The target is the Knr4/Smi1-like domain-containing protein from Arenicella chitinivorans.

Target sequence: MKQIDKIIDDLKHKYSTVEVGKGVDELELKSVEKKLSVTFPADYKYFLMKYGYLASDGPDILGLGCDPDYDEYYSMLFFTLYDRNGEVPTFFTPRPANTVIVGAYGGGGHFFLHCEESSRSGAVELLLDELNGKPDKLKWQSFTEYLAHYA

Starting minibinder: ESIVKQHREEIFEYFARLDELGEEINELIENGESFDETFDEMLDTINEFEELLEELYEQVSERASKKMIKVYQDQAAFYARLLEEVEADYG

Modelled complex:
Amino acid sequence: MKQIDKIIDDLKHKYSTVEVGKGVDELELKSVEKKLSVTFPADYKYFLMKYGYLASDGPDILGLGCDPDYDEYYSMLFFTLYDRNGEVPTFFTPRPANTVIVGAYGGGGHFFLHCEESSRSGAVELLLDELNGKPDKLKWQSFTEYLAHYA
Amino acid sequence: ESIVKQHREEIFEYFARLDELGEEINELIENGESFDETFDEMLDTINEFEELLEELYEQVSERASKKMIKVYQDQAAFYARLLEEVEADYG
Repeated sequence: MKQIDKIIDDLKHKYSTVEVGKGVDELELKSVEKKLSVTFPADYKYFLMKYGYLASDGPDILGLGCDPDYDEYYSMLFFTLYDRNGEVPTFFTPRPANTVIVGAYGGGGHFFLHCEESSRSGAVELLLDELNGKPDKLKWQSFTEYLAHYA
Repeated sequence: ESIVKQHREEIFEYFARLDELGEEINELIENGESFDETFDEMLDTINEFEELLEELYEQVSERASKKMIKVYQDQAAFYARLLEEVEADYG
């Protein structure tokens, strides 16, 4: 996972206010996988365990290890549950199975990471908030590729 | 607990109400009935919600809280765009 470390380092040089968390241990990660009924791809697991989440004046990468009382904005767990519970405007019915939210799109929508045990695992796609819920065509083949596009 | 988190239930009640009003407008359009009264109520509800969110934004200083309020503001603006489309298509 040296590629993720390099990308994070590049982001710290590109943006003036990049902050990362402390990460989470494997027990917390497995607990979250069970709660969300997903299997995180290996590169996202590495990011969650080493960095937790990323906050900046550019991109924010949602993850784990945030303060639940003050920093829920950076929580992938909170946003994924929030969305699954129907507490955002519904654009697609149903939501893509085995996905988690890794970022918010400022024009209305969210970035979804596929966390299934299939060949599609690790893809990231933008799903827009539109009448009738049309998917956008933006897609990355992995979390690493998604993270790199900000660098 | 952040101020934004303290107001979560009220914020989610606004979203639930806006969903109900939007569904009612869709039913009225489908039935060929006037939706003017429901449209006005939805617009008033959006304005009340936006005022609450702006008030909360002025009360907080934390970056995460400000970003969370912005998420809610963007979601409220989505409902406003739905009303604009209704007016353009059926007004």

Nothing here is measured: the structures are predictions, and every effect on binding is a computational judgment of the modelled interface.

## Candidate 1

With the binder mutations Y72F and Y79F, predicted affinity decreases relative to the starting design, our first template. Both remove a hydroxyl from helix 3. F72 lies more closely against target Y82, and F79 keeps the contact with target P89. Farther away, the binder's N-terminal region trades hydrogen bonds and a salt bridge at target D69 and Y70 for other contacts. That shift may explain the loss, and the template stays.

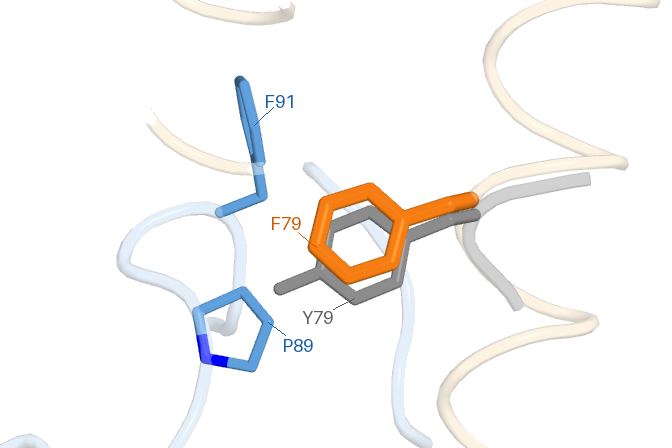
Y79F near target P89 and F91, with the old side chain gray, the new one orange and target residues blue. In every panel, a dashed line is a polar contact in that particular model; the text goes by what most predictions agree on, which may be fewer bonds.

## Candidate 2

E1L, K5Y and E85Y together send computed binding down sharply, leaving no reliable placement for the binder. In the template, K5 on helix 1 forms a salt bridge with target D69 and hydrogen-bonds to the backbone of target P68. Tyrosine cannot supply that charge, a plausible cause, although the other mutations may contribute.

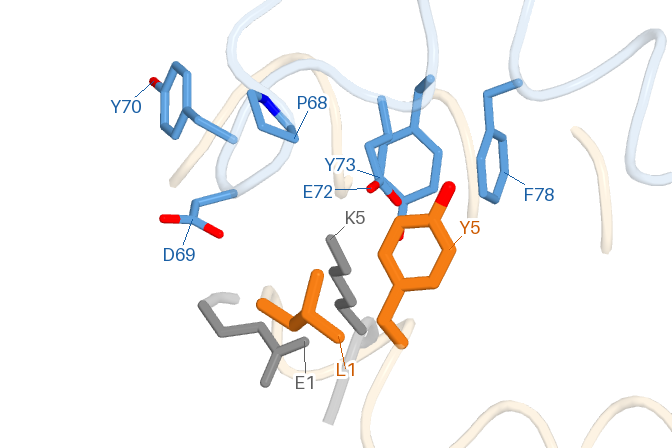
K5Y and E1L near target P68, D69 and Y70.

## Candidate 3

Carrying F12V and K67E, the binder is predicted to bind far more weakly, and its position becomes uncertain. K67 on helix 3 pairs with target D60 and hydrogen-bonds to the backbone of target S56, so glutamate would put like charges together. Valine also shrinks the helix 1 side chain that meets target Y82 and E87.

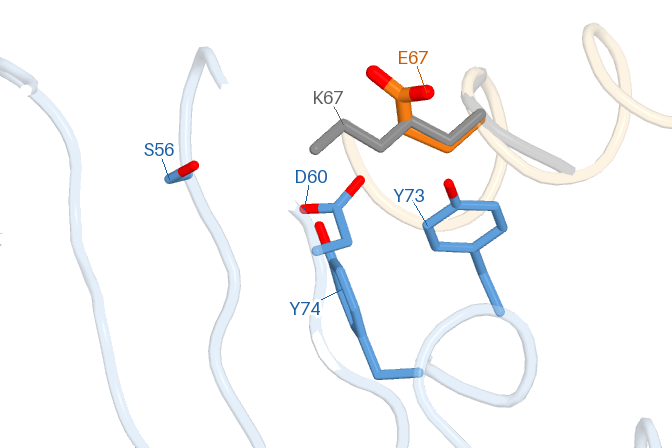
K67E, overlaid on the template's pose, near target S56, D60 and Y73.

## Candidate 4

When E1M and E62R are introduced, predicted affinity increases. M1 keeps the backbone hydrogen bond to target Y70 while removing a negative charge near target D69. In the loop before helix 3, E62 only grazed target Y70, whereas R62 rests against it and forms a salt bridge with target D71. Both mutations plausibly suit this acidic loop, and the pair enters the template.

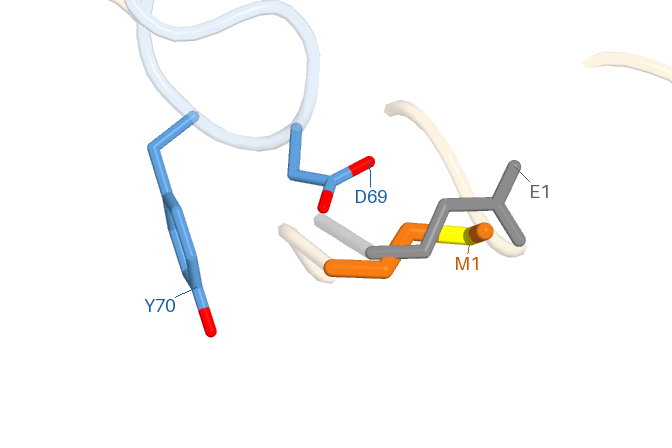
E1M beside target D69 and Y70.

## Candidate 5

Computed binding goes down with S2K, F12Y and F78I. Binder S2 hydrogen-bonds to the backbone of target D69, but K2 only brushes that loop, and M1 loses its hydrogen bond too. Y12 keeps target Y82 but leaves V88, while I78 gains contact with target F91 and F92. The loosened N-terminus may outweigh that gain, and the template is unchanged.

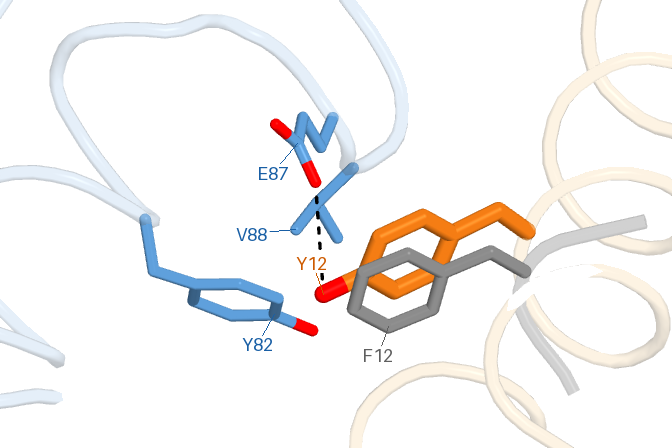
F12Y near target Y82, E87 and V88.

## Candidate 6

D19E leaves predicted affinity essentially unchanged. The aspartate on helix 1 has no consistent partner, and the longer glutamate reaches target P89. This added touch apparently offers little by itself, so the mutation is not kept.

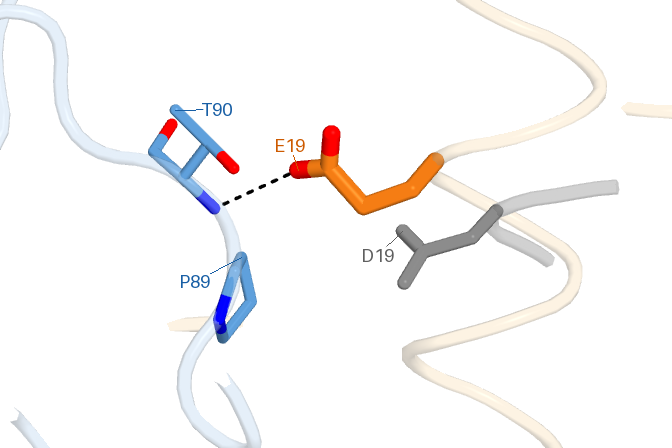
D19E near target P89 and T90.

## Candidate 7

The combination of M1I, K67V and Q75N lowers computed binding steeply, and no dependable complex emerges. Valine cannot reproduce the salt bridge from binder K67 to target D60, and asparagine shortens the helix 3 side chain lying against target P89. Position 1 bonds through its backbone, so it seems a less likely cause.

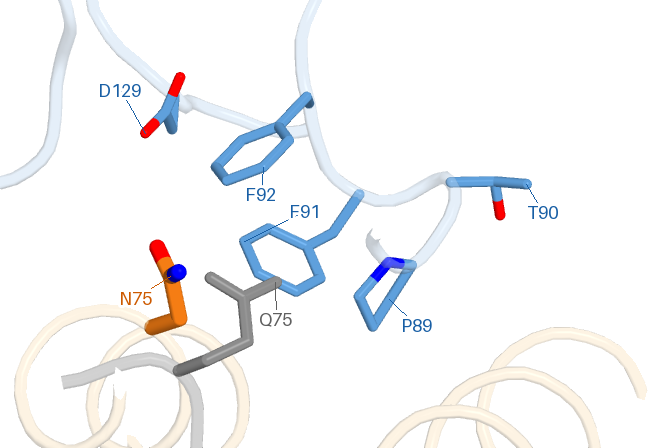
Q75N near target P89, T90 and F91.

## Candidate 8

With F12R alone, computed binding holds about level. The phenylalanine's contacts with target Y82 and V88 give way to a salt bridge with target E87, and binder K5 gains one with target E72. Charge pairing seems roughly to repay the lost nonpolar contact. The template keeps F12.

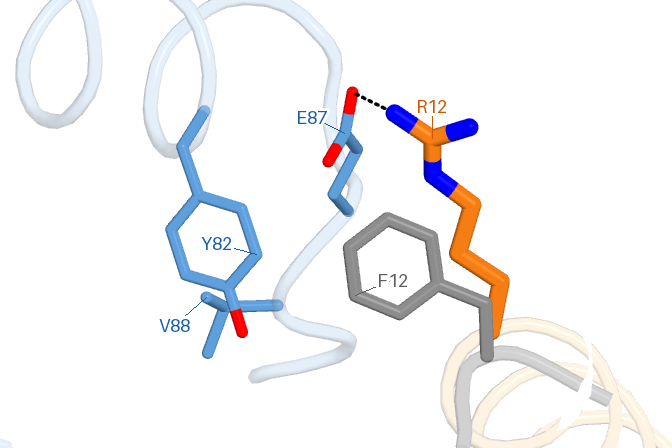
F12R near target Y82, E87 and V88.

## Candidate 9

A64F and M68Y produce a large decrease in predicted affinity, with no trustworthy binding pose. On helix 3, small A64 sits against target D71 and Y74, and flexible M68 fits among target E72, Y73, F78 and F79. Rigid rings probably crowd this closely fitted region, though either mutation could be responsible.

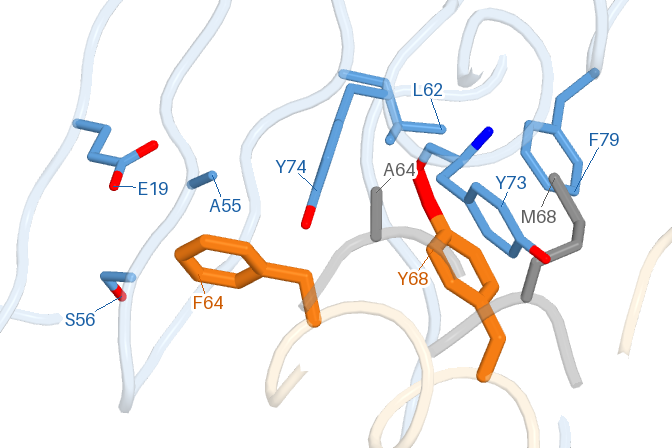
M68Y and A64F near target Y73, Y74 and F79.

## Candidate 10

A binder with A64Y and K67N is predicted to bind much more weakly, and cannot be placed with confidence. Position 64 again receives a ring where alanine fitted against target D71 and Y74. Asparagine is shorter than lysine and has no charge to offer target D60. Crowding, the lost salt bridge or both could account for the result.

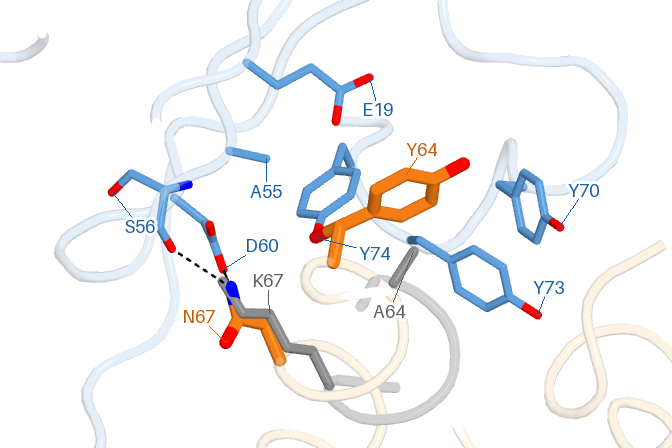
A64Y and K67N near target D60, Y73 and Y74.

## Candidate 11

After F15E, R63K and V71E, computed binding goes far down and the pose is unresolved. The glutamates replace nonpolar contacts, those of binder F15 with target V88 and binder V71 with target Y73 and F79. Burying charge there is probably costly. Lysine keeps the charge with which binder R63 pairs with target E19, but may not sustain arginine's hydrogen bonds to target T17 and S56.

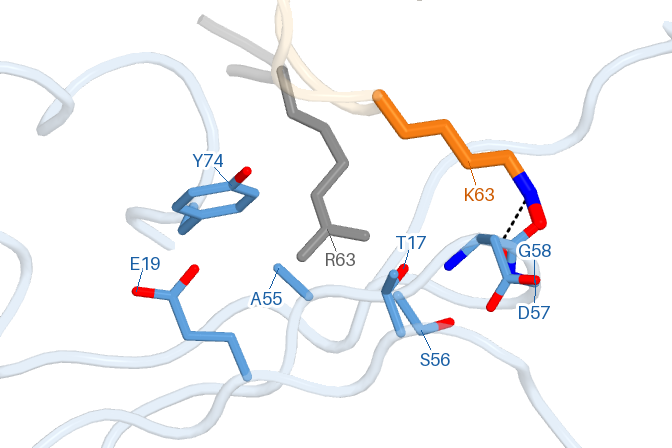
R63K near target T17, E19 and S56.

## Candidate 12

Predicted affinity decreases greatly with S2D, K5R and R8W, and the binder finds no convincing position. Aspartate brings a negative charge toward target D69, where serine made hydrogen bonds. Tryptophan removes the salt bridge from binder R8 to target E72. K5R preserves charge, but its own effect cannot be separated from theirs.

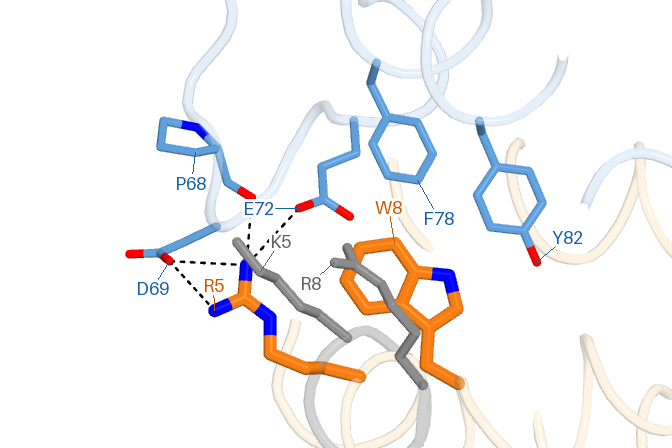
K5R and R8W near target P68, D69 and E72.

## Candidate 13

The single mutation D74N is predicted to make the binder bind more tightly. On helix 3, aspartate has no stable target contact, while asparagine hydrogen-bonds to the backbone of target G106 and lies against G108. An amide can donate a hydrogen bond where a carboxylate cannot, which likely suits this exposed backbone. N74 joins the template.

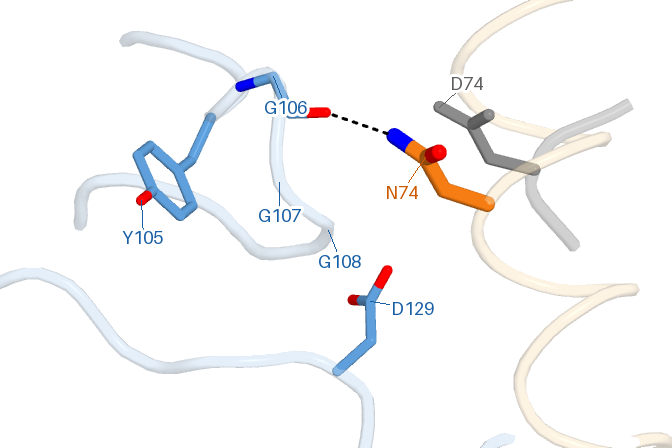
D74N near target G106, G107 and G108.

## Candidate 14

Combining R63I, K67R and Y79W brings computed binding down heavily, without a credible pose. Isoleucine gives up binder R63's salt bridge to target E19 and its hydrogen bonds to target T17 and S56. The other mutations enlarge side chains facing target D60 and F91. Losing R63 is a reasonable suspect, but it is not tested alone.

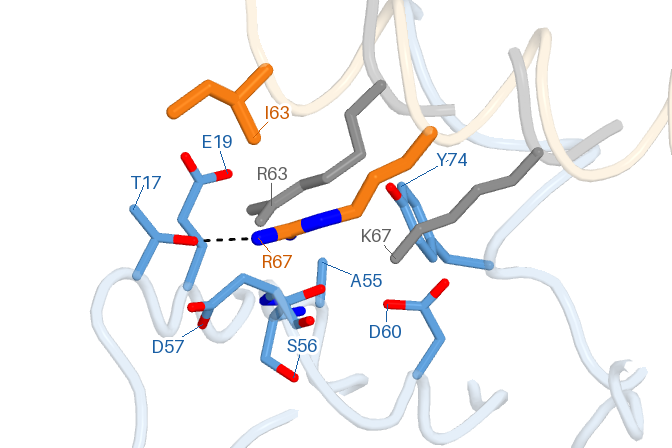
K67R and R63I near target T17, E19, S56 and D60.

## Candidate 15

With F12R, D19E and F49L, predicted affinity increases. R12 exchanges contact with target Y82 for a salt bridge to target E87. Binder D19 only skimmed target P89, T90 and F91, whereas its glutamate replacement settles against them and hydrogen-bonds to T90's side chain and backbone. Binder Q75 also gains a hydrogen bond to the backbone of target E87.

Position 49 on helix 2 has no lasting target contact either way. F12R and D19E were each neutral on the previous template, so the gain might reflect their combination, the presence of N74 or an indirect effect of L49. All three mutations are carried forward.

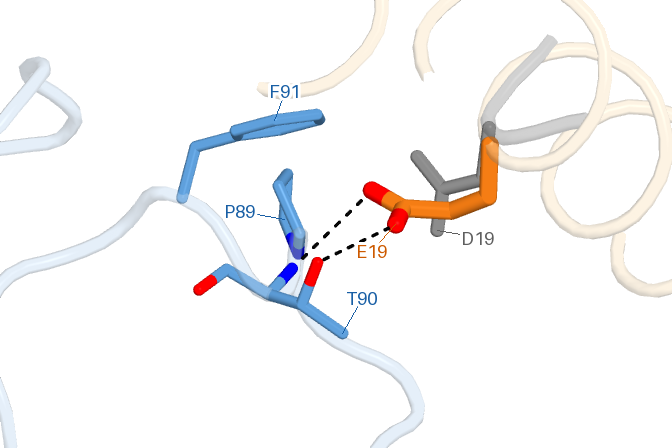
D19E beside target P89, T90 and F91.

## Candidate 16

Q75M causes a large decrease in predicted affinity. Binder Q75 hydrogen-bonds to target Y82 and the backbone of target E87, while methionine offers only nonpolar contact with target Y82 and V88. Binder E19 and N74 also lose their hydrogen bonds to target T90 and G106. The glutamine therefore seems to steady a wider polar network, and it stays.

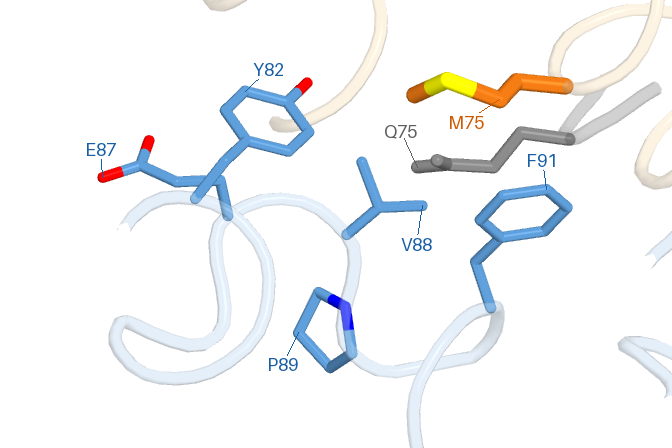
Q75M near target Y82, E87, V88 and P89.

## What the target wants

The best design is candidate 15, which carries E1M, F12R, D19E, F49L, E62R and D74N. It is predicted to bind far more tightly than the starting design, with a confidently modelled interface.

Final sequence: MSIVKQHREEIREYFARLEELGEEINELIENGESFDETFDEMLDTINELEELLEELYEQVSRRASKKMIKVYQNQAAFYARLLEEVEADYG

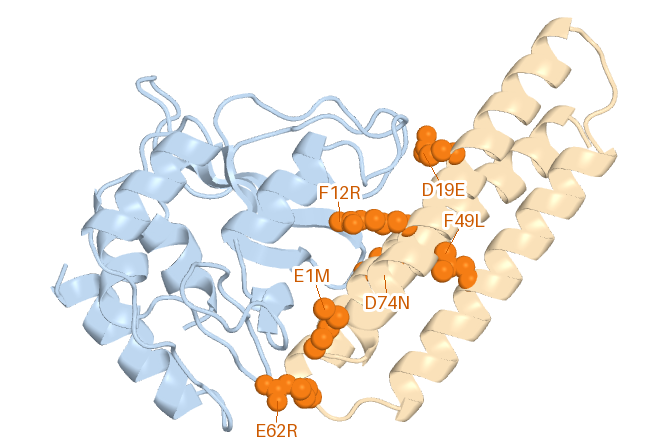
The final complex, with the target pale blue, the binder pale orange and side chains that differ from the start as orange spheres.

The predictions favor positive binder side chains facing the target's acids: K5 at D69, R8 at E72, R62 at D71, R63 at E19 and K67 at D60. At position 12, either arginine or phenylalanine serves.

They also favor well-placed hydrogen bonds. The clearest evidence is for binder N74, facing target G106, and binder Q75, facing target Y82 and E87, since each was tested by a single mutation. Binder S2 at target D69 and binder E19 at target T90 add further polar contacts.

The nonpolar center appears to suit a small A64, a flexible M68 and a compact V71 against the target's aromatic patch of Y73, Y74, F78 and F79. Binder F78 and L82 cover the region around target F91 and L131.

The predictions argue against methionine at 75. More tentatively, because these mutations came in groups, they disfavor rings at 64 and 68, replacement of R63 or K67, and negative charge at 2, 15 or 71.